The target was a DUF6451 domain-containing protein from Schistosoma, and the sequence used may represent a single domain of it. The binding site was a mostly helical surface with a short stretch of loop, and the binder was a nanobody (VHH).

Target sequence: MENVEKFTYLGSIIDEQGGSDADVKARIGKARTAFLQLKNIWNSKQLSTNIKVRIFNTNVKAVLLYGAETWRTTTTTIKKVQVFINSCLRKILNIHWPDTISNSLLWERTNQLPAEEEIRKR

Starting nanobody: QWQLVESGGGLVQAGGSLRLSCTASGFLSRIDYMGWYRQTAGNEREWVAFIGNDGYTYYADSVKGRFTISRDNAKNTVYLQMNSLKPEDTAVYYCAAIVLRGRGEFHWGQGTPVTVSS

The predicted pose of the binder on its target:
Amino acid sequence: MENVEKFTYLGSIIDEQGGSDADVKARIGKARTAFLQLKNIWNSKQLSTNIKVRIFNTNVKAVLLYGAETWRTTTTTIKKVQVFINSCLRKILNIHWPDTISNSLLWERTNQLPAEEEIRKR
Amino acid sequence: QWQLVESGGGLVQAGGSLRLSCTASGFLSRIDYMGWYRQTAGNEREWVAFIGNDGYTYYADSVKGRFTISRDNAKNTVYLQMNSLKPEDTAVYYCAAIVLRGRGEFHWGQGTPVTVSS
């Protein structure tokens, strides 16, 4: 059963790559600003990772994914969103090169789904 | 001149219950999260539970199923219902507030001691 809103969005802008790319870039920019603004939260040694991740989800990720249900999701779009999210999560966990962990372990430790799944659930 | 005032601590036998409360006043911005930390002598404070202004709750694994956090936004008050208490729950319990305006602020109350005897 198709959502009428999805059909309308898909039909109104044919150059899905251009339209969705521009919106995704704008969303990433807004989310980056929101993330950087809250540096005292991310740098706090008194806040647990779990609380930081909750704050990230509600104040950064929500900004990032606003309107994502209308996106024409391509592999490139999903990768850009995922790269941004992973960068934020690694900073929250204080993980810097050469200390790295796999994306799977990162998502497990932060209770995150891959970006493709989160966009699909919208 | 903000204030966080805890109450409800005391001495209780293992298996018992206590209800902590904390009232916030004098904050210039909305308090986005309220919650509880606890501290035993010689150790760092550990988080216990937090609740957002949207009602979302989060608990440390050690207290899940035994503790329940709730919040009355109109009174700027957070509560911690502590059931099935264990001697390991003995600590000073601190009310905490997180304000996300600006760069973010984290505030503590003075603490209320809880002792759980065997």
């Amino acid at each position: 059963m198709e959502n009428v809103e999805k059909f309308t969005y898909l039909g109104s802008i044919i150059d899905e790559q251009g339209g969705s790319d521009a919106d995704v870039k704008a969303r990433i920019g807004k989310a980056r600003t929101a993330f950087l603004q809250l540096k005292n939260i991310w740098n706090s040694k008194q806040l647990s990772t779990n609380i930081k991740v909750r704050i990230f989800n509600t104040n950064v990720k929500a900004v990032l994914l606003y309107g994502a249900e209308t996106w024409r999701t391509t592999t490139t779009t999903i990768k850009k969103v995922q790269v941004f999210i992973n960068s934020c999560l690694r900073k929250i966990l204080n993980i810097h090169w050469p200390d790295t962990i796999s994306n799977s372990l990162l998502w497990e430790r932060t209770n995150q789904l891959p970006a493709e799944e989160e966009i699909r659930k919208r | 001149q903000w204030q966080l005032v805890e109450s409800g601590g005391g001495l209780v036998q293992a298996g018992g219950s206590l209800r902590l409360s904390c009232t916030a006043s004098g904050f210039l911005s909305r308090i986005d999260y309220m919650g509880w930390y606890r501290q035993t002598a010689g150790n760092e404070r550990e988080w216990v539970a937090f609740i957002g202004n949207d009602g979302y709750t989060y608990y440390a694994d050690s207290v899940k199923g035994r503790f329940t956090i709730s919040r009355d936004n109109a009174k700027n008050t957070v509560y911690l219902q502590m059931n099935s208490l264990k001697p390991e729950d003995t600590a000073v319990y601190y009310c905490a507030a997180i304000v996300l305006r600006g760069r973010g602020e984290f505030h503590w109350g003075q603490g209320t001691p809880v002792t759980v005897s065997s």

Residues are numbered sequentially along each chain, not by an antibody scheme. On the target, the site comprised helical residues from Q37 to I41, loop residues including Q46 and L47, and further helical residues from N50 to N59. The starting nanobody engaged it through all three complementarity-determining regions (CDRs) and part of its framework.

Each trial mutated the working design, meaning the best nanobody so far, and was compared with it. All structures and binding effects were computed, and would need experiments to confirm them.

## Trial 1: Position 106

With F106→W in CDR3, the nanobody was predicted to bind far more weakly. F106 had rested against target loop residues Q46 and L47, and the variant could not be placed reliably. The larger indole ring may have been too bulky beside this loop.

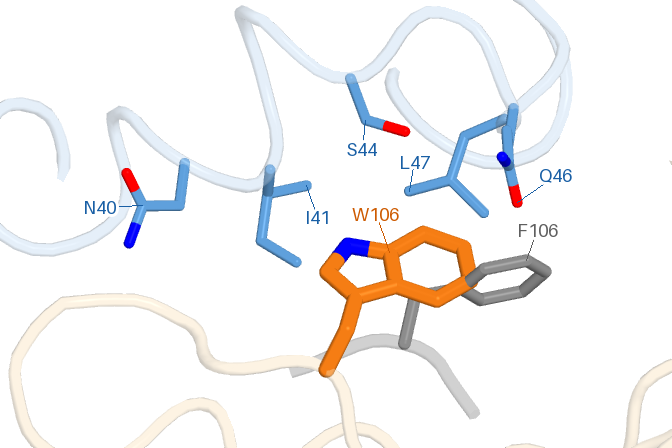
F106→W near target Q46 and L47, with the old side chain in gray, the new one in orange and target residues in blue. In every panel, a dashed line is a polar contact in that particular model; only those that persist from model to model count as bonds in the text.

## Trial 2: Position 56

The CDR2 mutation Y56→A was predicted to make binding worse. The tyrosine had lain against target R54, and no dependable structure emerged for the alanine complex. An aromatic ring can cover much of an arginine side chain, a role that a methyl group probably could not fill.

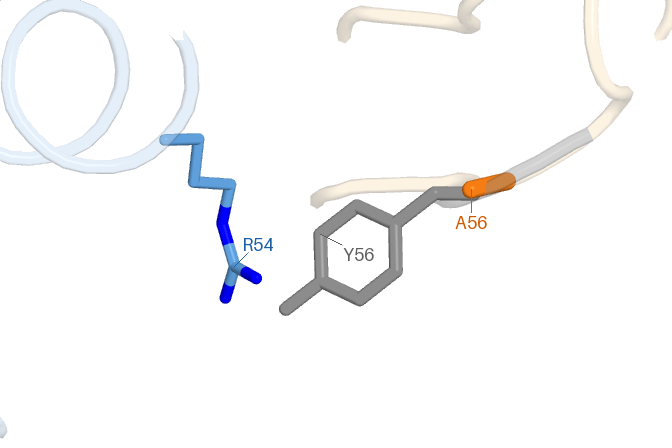
Y56→A beside target R54.

## Trial 3: Positions 54 and 58

A variant combining D54→E and Y58→K in CDR2 was predicted to bind more tightly, and it became the working design. Binder D54 had formed a salt bridge with target R54, whereas E54 made no lasting contact. Binder Y58 had leaned on target N50, which K58 only grazed.

Those losses did not explain the improvement. Elsewhere, however, binder Y33 gained a hydrogen bond to target R54, and binder I98 reached target I51. The nanobody may have settled more favorably on the helix, but neither mutation could be credited alone.

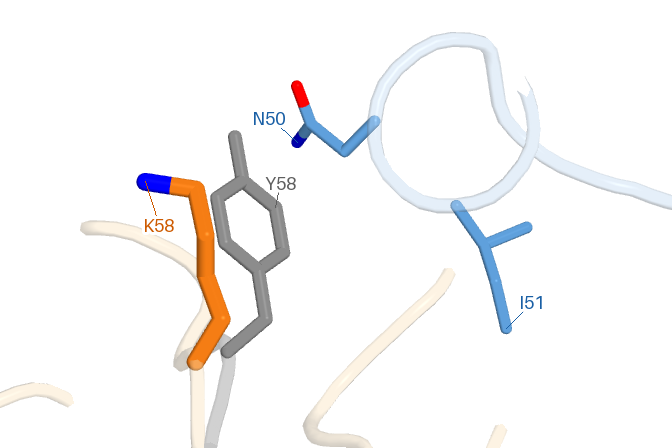
Y58→K with target N50 and I51.

## Trial 4: Positions 104 and 106

Together, G104→Y and F106→W in CDR3 left the nanobody much less likely to bind, by the model. The G104 backbone had hydrogen-bonded to target N40, and F106 had contacted target L47. The new complex was too uncertain to interpret. Because F106→W had already fared badly alone, the tyrosine's share was unclear.

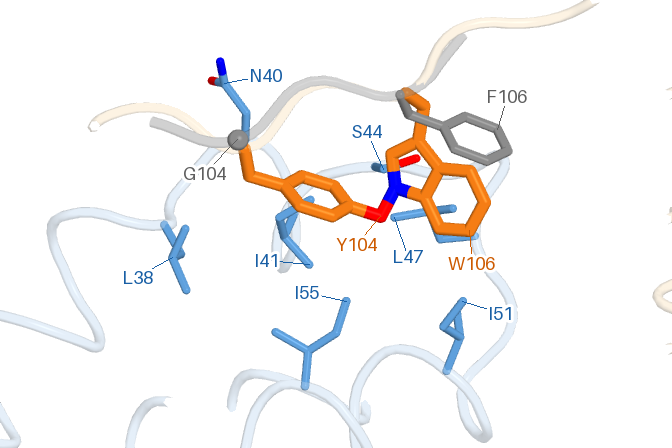
G104→Y and F106→W, with the variant laid onto the earlier design's pose, near target N40, I41, S44 and L47.

## Trial 5: Position 33

Y33→F in CDR1 gave a nanobody predicted to bind far worse. Y33 had sat against target I51, R54 and I55 while hydrogen-bonding to R54, and the variant had no convincing bound arrangement. Phenylalanine keeps the ring and lacks only the hydroxyl, which suggested that this polar group was important for anchoring the binder.

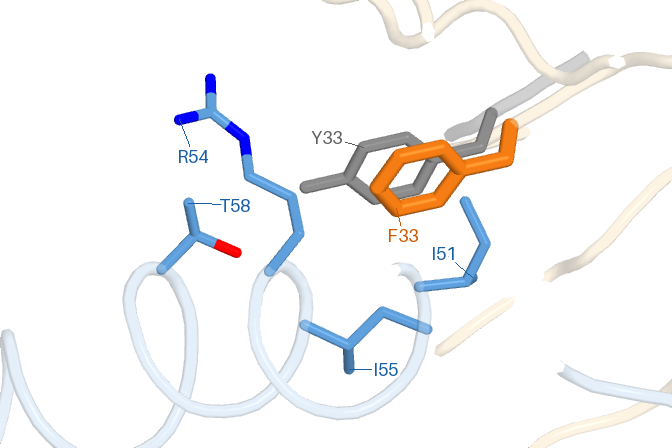
Y33→F among target I51, R54, I55 and T58.

## Trial 6: Positions 54 and 104

Pairing E54→D in CDR2 with G104→A in CDR3 led to much weaker predicted binding. Binder E54 had lacked a stable partner, while G104 had made its backbone hydrogen bond to target N40. The variant's contacts could not be established. Even a methyl group can restrict a backbone shape available to glycine, although the return to aspartate may also have contributed.

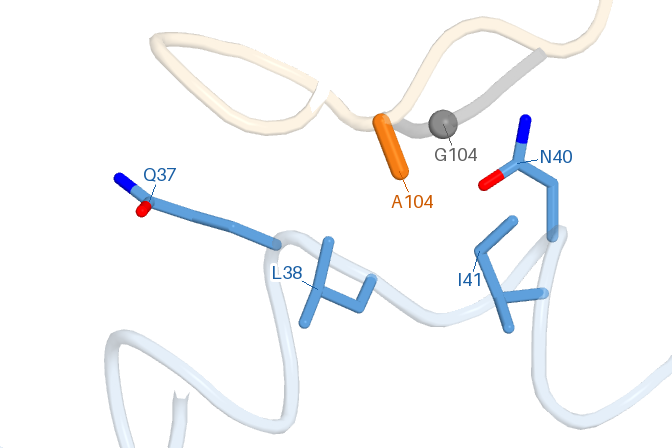
G104→A near target Q37, L38, N40 and I41.

## Trial 7: Position 56

After Y56→W in CDR2, the nanobody was predicted to bind better, and the mutation was carried forward. Tyrosine had contacted only target R54, whereas tryptophan spanned both R54 and I51. Binder F50 gave up its own contact with R54. The broader ring probably suited a patch where an arginine adjoined a hydrophobic side chain, consistent with the earlier cost of alanine.

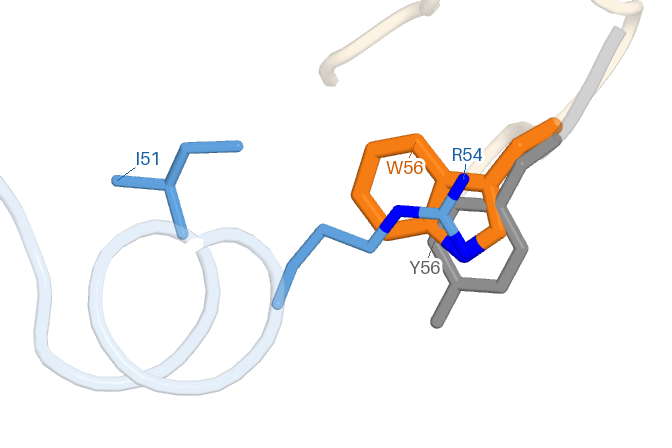
Y56→W against target I51 and R54.

## Trial 8: Positions 50 and 56

The CDR2 pair F50→W and W56→L was predicted to weaken binding greatly. Binder W50 kept the contact with target I51, reached R54 and added a hydrogen bond to N50. Binder L56 retained target R54 but lost I51. Binder Y33 also lost its hydrogen bond to target R54, and binder R103 no longer rested on target N40. The added contacts apparently did not offset these losses, though the two mutations' effects were not separable.

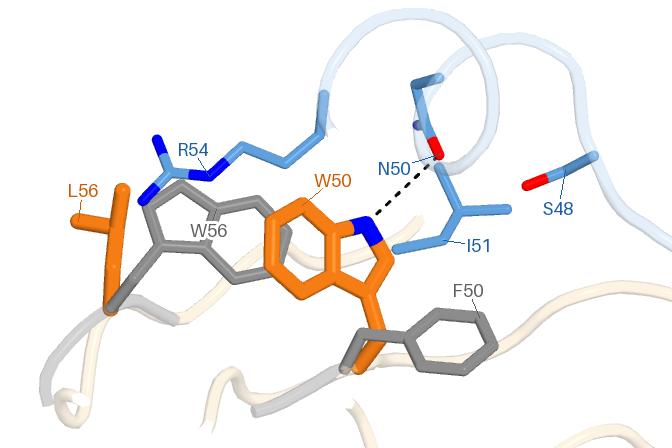
F50→W and W56→L with target S48, N50, I51 and R54.

## Trial 9: Positions 103 and 106

By the model, a nanobody carrying R103→I and F106→H in CDR3 was far less likely to bind. R103 had lain against target N40, their backbones joined by a hydrogen bond, and F106 had covered target Q46 and L47. No trustworthy placement was found afterward. The more polar histidine may have been a poor partner for L47, but either mutation could have been responsible.

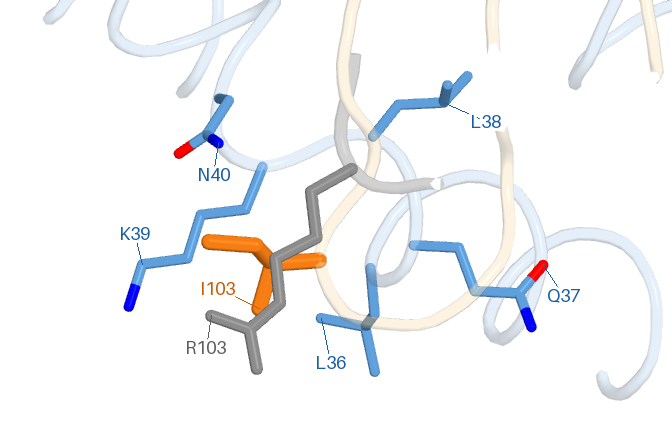
R103→I beside target Q37, L38, K39 and N40.

## Trial 10: Positions 56 and 98

Introducing W56→Y in CDR2 and I98→L in CDR3 made predicted binding much worse. Y56 still met target I51 and R54. Binder I98, however, had bridged target L47, I51 and I55, while L98 contacted I41 instead. Among other shifts, binder Y33 lost target I51, and framework contacts with target S48 disappeared. Undoing the tryptophan likely explained part of the decline, and leucine's different branching may have fitted this hydrophobic patch poorly.

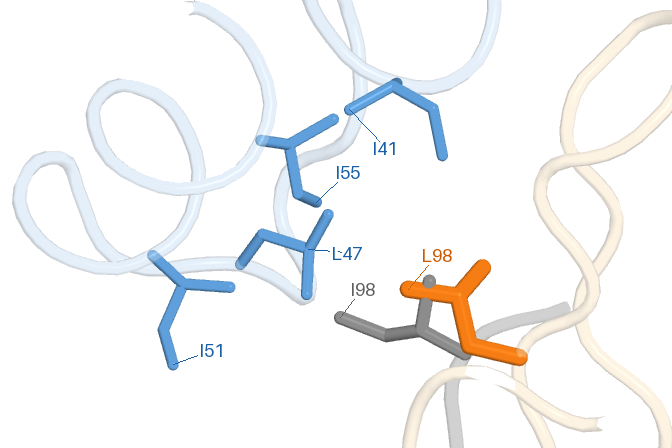
I98→L among target I41, L47, I51 and I55.

## Trial 11: Position 50

The F50→Q variant, altered in CDR2, was predicted to bind more weakly. Glutamine still touched target I51, as phenylalanine had. Farther away, binder F106 gained target S44, but L100 lost target L38 and R103 lost its hold on target N40. A polar amide was probably a poorer match for isoleucine, with effects that seemed to extend to CDR3.

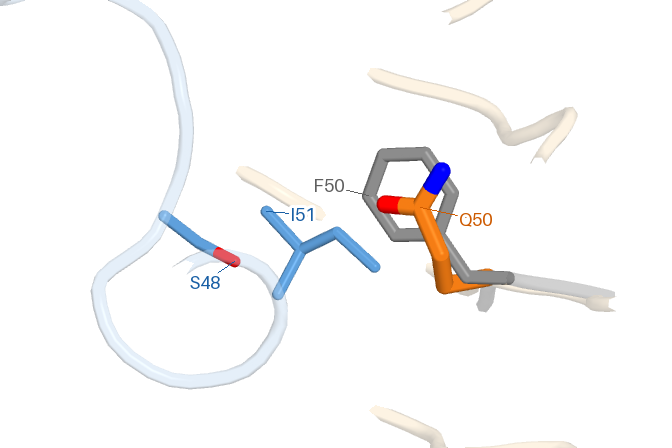
F50→Q near target S48 and I51.

## Trial 12: Positions 58 and 106

With K58→D in CDR2 and F106→L in CDR3, the nanobody was predicted to bind more tightly, and both mutations entered the working design. Binder K58 had made no consistent contact, whereas D58 hydrogen-bonded to target N50. L106 preserved the contacts with target Q46 and L47. Framework residues Y37 and W47 lost their contacts with target S48, and W47 also left N50.

Aspartate can accept a hydrogen bond from an asparagine amide, and leucine may have fitted the loop more easily than a ring. Either or both could have produced the gain.

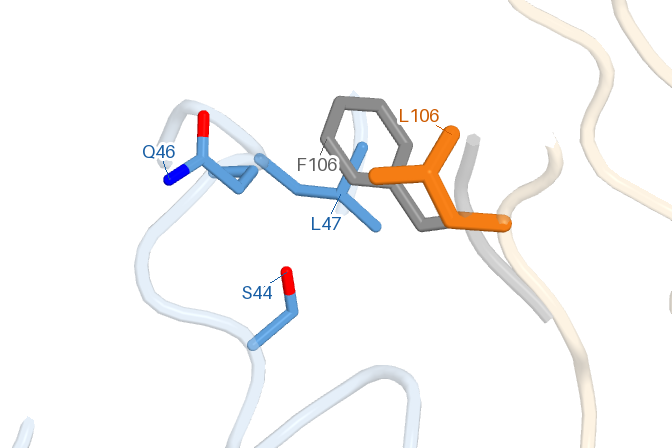
F106→L beside target S44, Q46 and L47.

## Trial 13: Positions 33 and 102

Y33→Q in CDR1, combined with G102→I in CDR3, made binding far less likely, by the model. Y33 had engaged target I51, R54 and I55, while G102 had only brushed target Q37 and L38. The variant's position on the target remained unresolved. Glutamine can form hydrogen bonds but lacks a ring's packing surface, making it a plausible cause, although it was not tested alone.

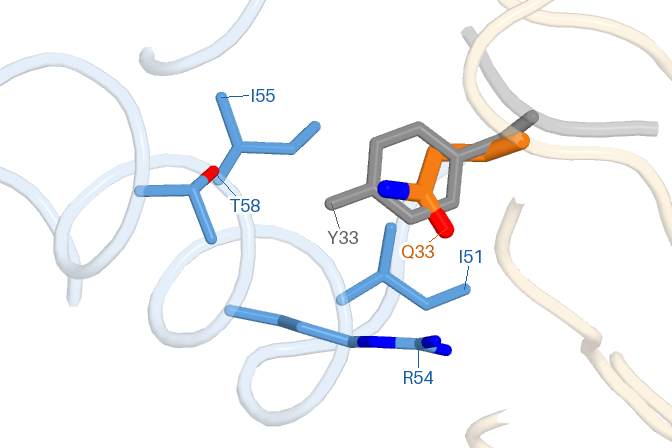
Y33→Q with target I51, R54, I55 and T58.

## Trial 14: Positions 30 and 106

A nanobody with R30→S in CDR1 and L106→F in CDR3 was predicted to bind worse. Neither residue at position 30 engaged the target steadily, and both residues at 106 met target Q46 and L47. The contacts therefore offered no explanation. The result was compatible with a preference for leucine at 106, but an indirect effect of removing the arginine remained possible.

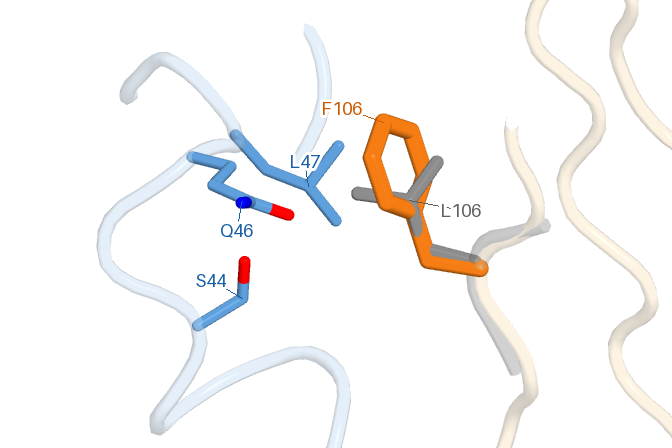
L106→F next to target S44, Q46 and L47.

## Trial 15: Positions 58 and 103

Weaker binding was predicted for D58→L in CDR2 together with R103→N in CDR3. Leucine exchanged the hydrogen bond to target N50 for packing against N50, I51 and R54. Asparagine removed a positive charge near target K39 but only skimmed the stretch from Q37 to I41.

Binder Y33 and W47 gained contacts, yet L100 lost target I41 and I55, and G104 lost its bond to target N40. A loosened CDR3 may have outweighed any relief of charge repulsion, though the cause could not be assigned to one mutation.

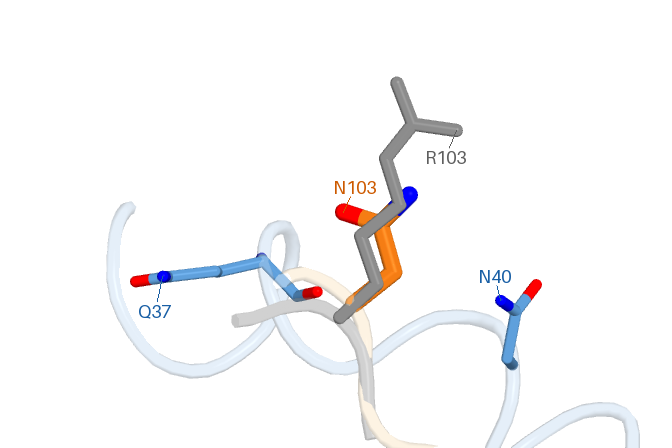
R103→N near target Q37 and N40.

## Trial 16: Position 104

On its own, G104→F in CDR3 produced a variant predicted to bind far more weakly. The new ring lay against target N40, I41 and L47, but the backbone hydrogen bond to N40 was gone. Binder L100 lost target I41, and binder L106 lost target L47. The ring appeared to displace its neighbors, supporting the inference that this position had little room for a side chain.

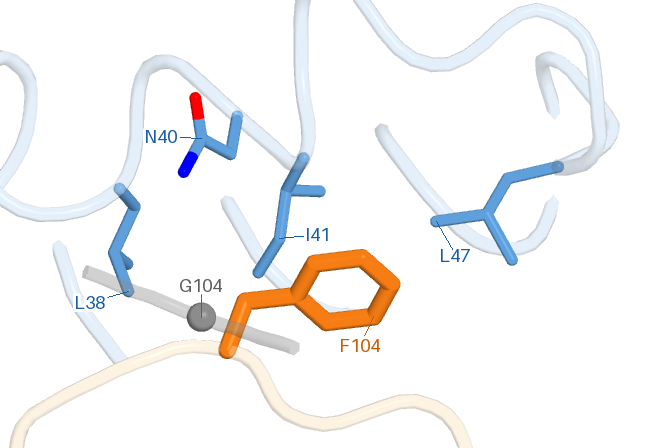
G104→F among target L38, N40, I41 and L47.

## Trial 17: Position 53

The CDR2 mutation N53→S left predicted binding about the same, and it was not retained. Asparagine had made only glancing contact with target R54, and serine had no persistent partner. Exchanging small polar residues at the edge of the interface apparently mattered little.

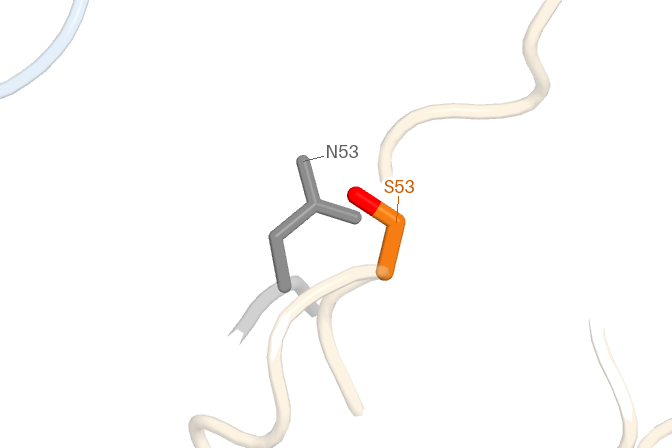
N53→S, with no target residue close enough to be drawn.

## Trial 18: Position 102

With G102→L in CDR3, the nanobody was predicted to bind worse. Glycine had lightly touched target Q37 and L38, and leucine found no steady contact. Binder E54 gained a salt bridge with target R54, but G104 lost its hydrogen bond to target N40. Replacing the flexible glycine may have altered the shape of CDR3 without adding useful packing.

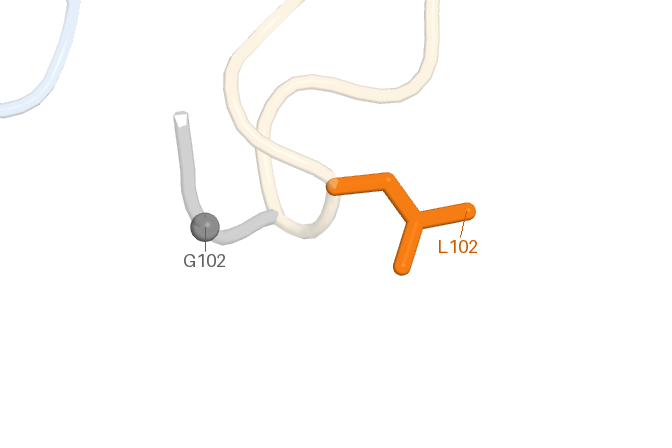
G102→L, with the old binder laid onto the new pose and no target residue close enough to be drawn.

## The final design and the target's preferences

The best design was the one from trial 12, which differed from the start by D54→E, Y56→W, Y58→D and F106→L. It was predicted to bind far more tightly than the starting nanobody, and its interface was modelled with moderate confidence.

Final nanobody: QWQLVESGGGLVQAGGSLRLSCTASGFLSRIDYMGWYRQTAGNEREWVAFIGNEGWTDYADSVKGRFTISRDNAKNTVYLQMNSLKPEDTAVYYCAAIVLRGRGELHWGQGTPVTVSS

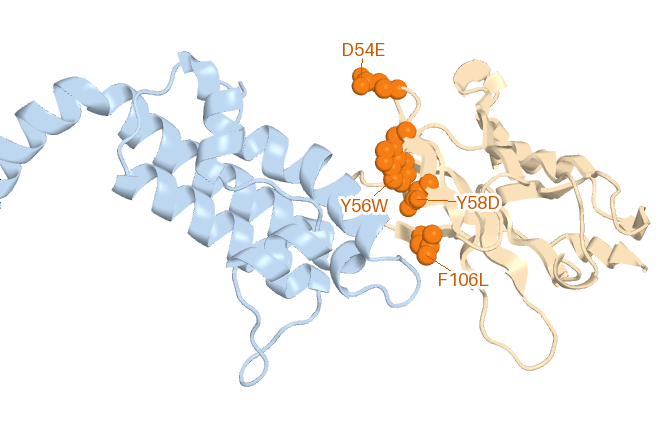
The whole final complex, with the target in pale blue, the binder in pale orange and side chains that differ from the start as orange spheres.

The predictions favored hydrophobic coverage of target L47, I51 and I55, with aromatic rings against target R54. On the binder, this meant tyrosine with its hydroxyl at 33, phenylalanine at 50 and a broad tryptophan ring at 56. Paired mutations gave less direct support for isoleucine at 98, aspartate at 58 as a partner for target N50, and leucine at 106 against the target loop. Binder L100 covered target L38, I41 and I55, and framework Y37 and W108 held target Q46, although these three positions were not varied.

The predictions also favored glycine at binder positions 102 and 104, where it probably helped CDR3 keep its backbone hydrogen bond to target N40. They argued against bulky replacements for those glycines, tryptophan at 106, alanine at 56, glutamine at 50 and removal of the Y33 hydroxyl.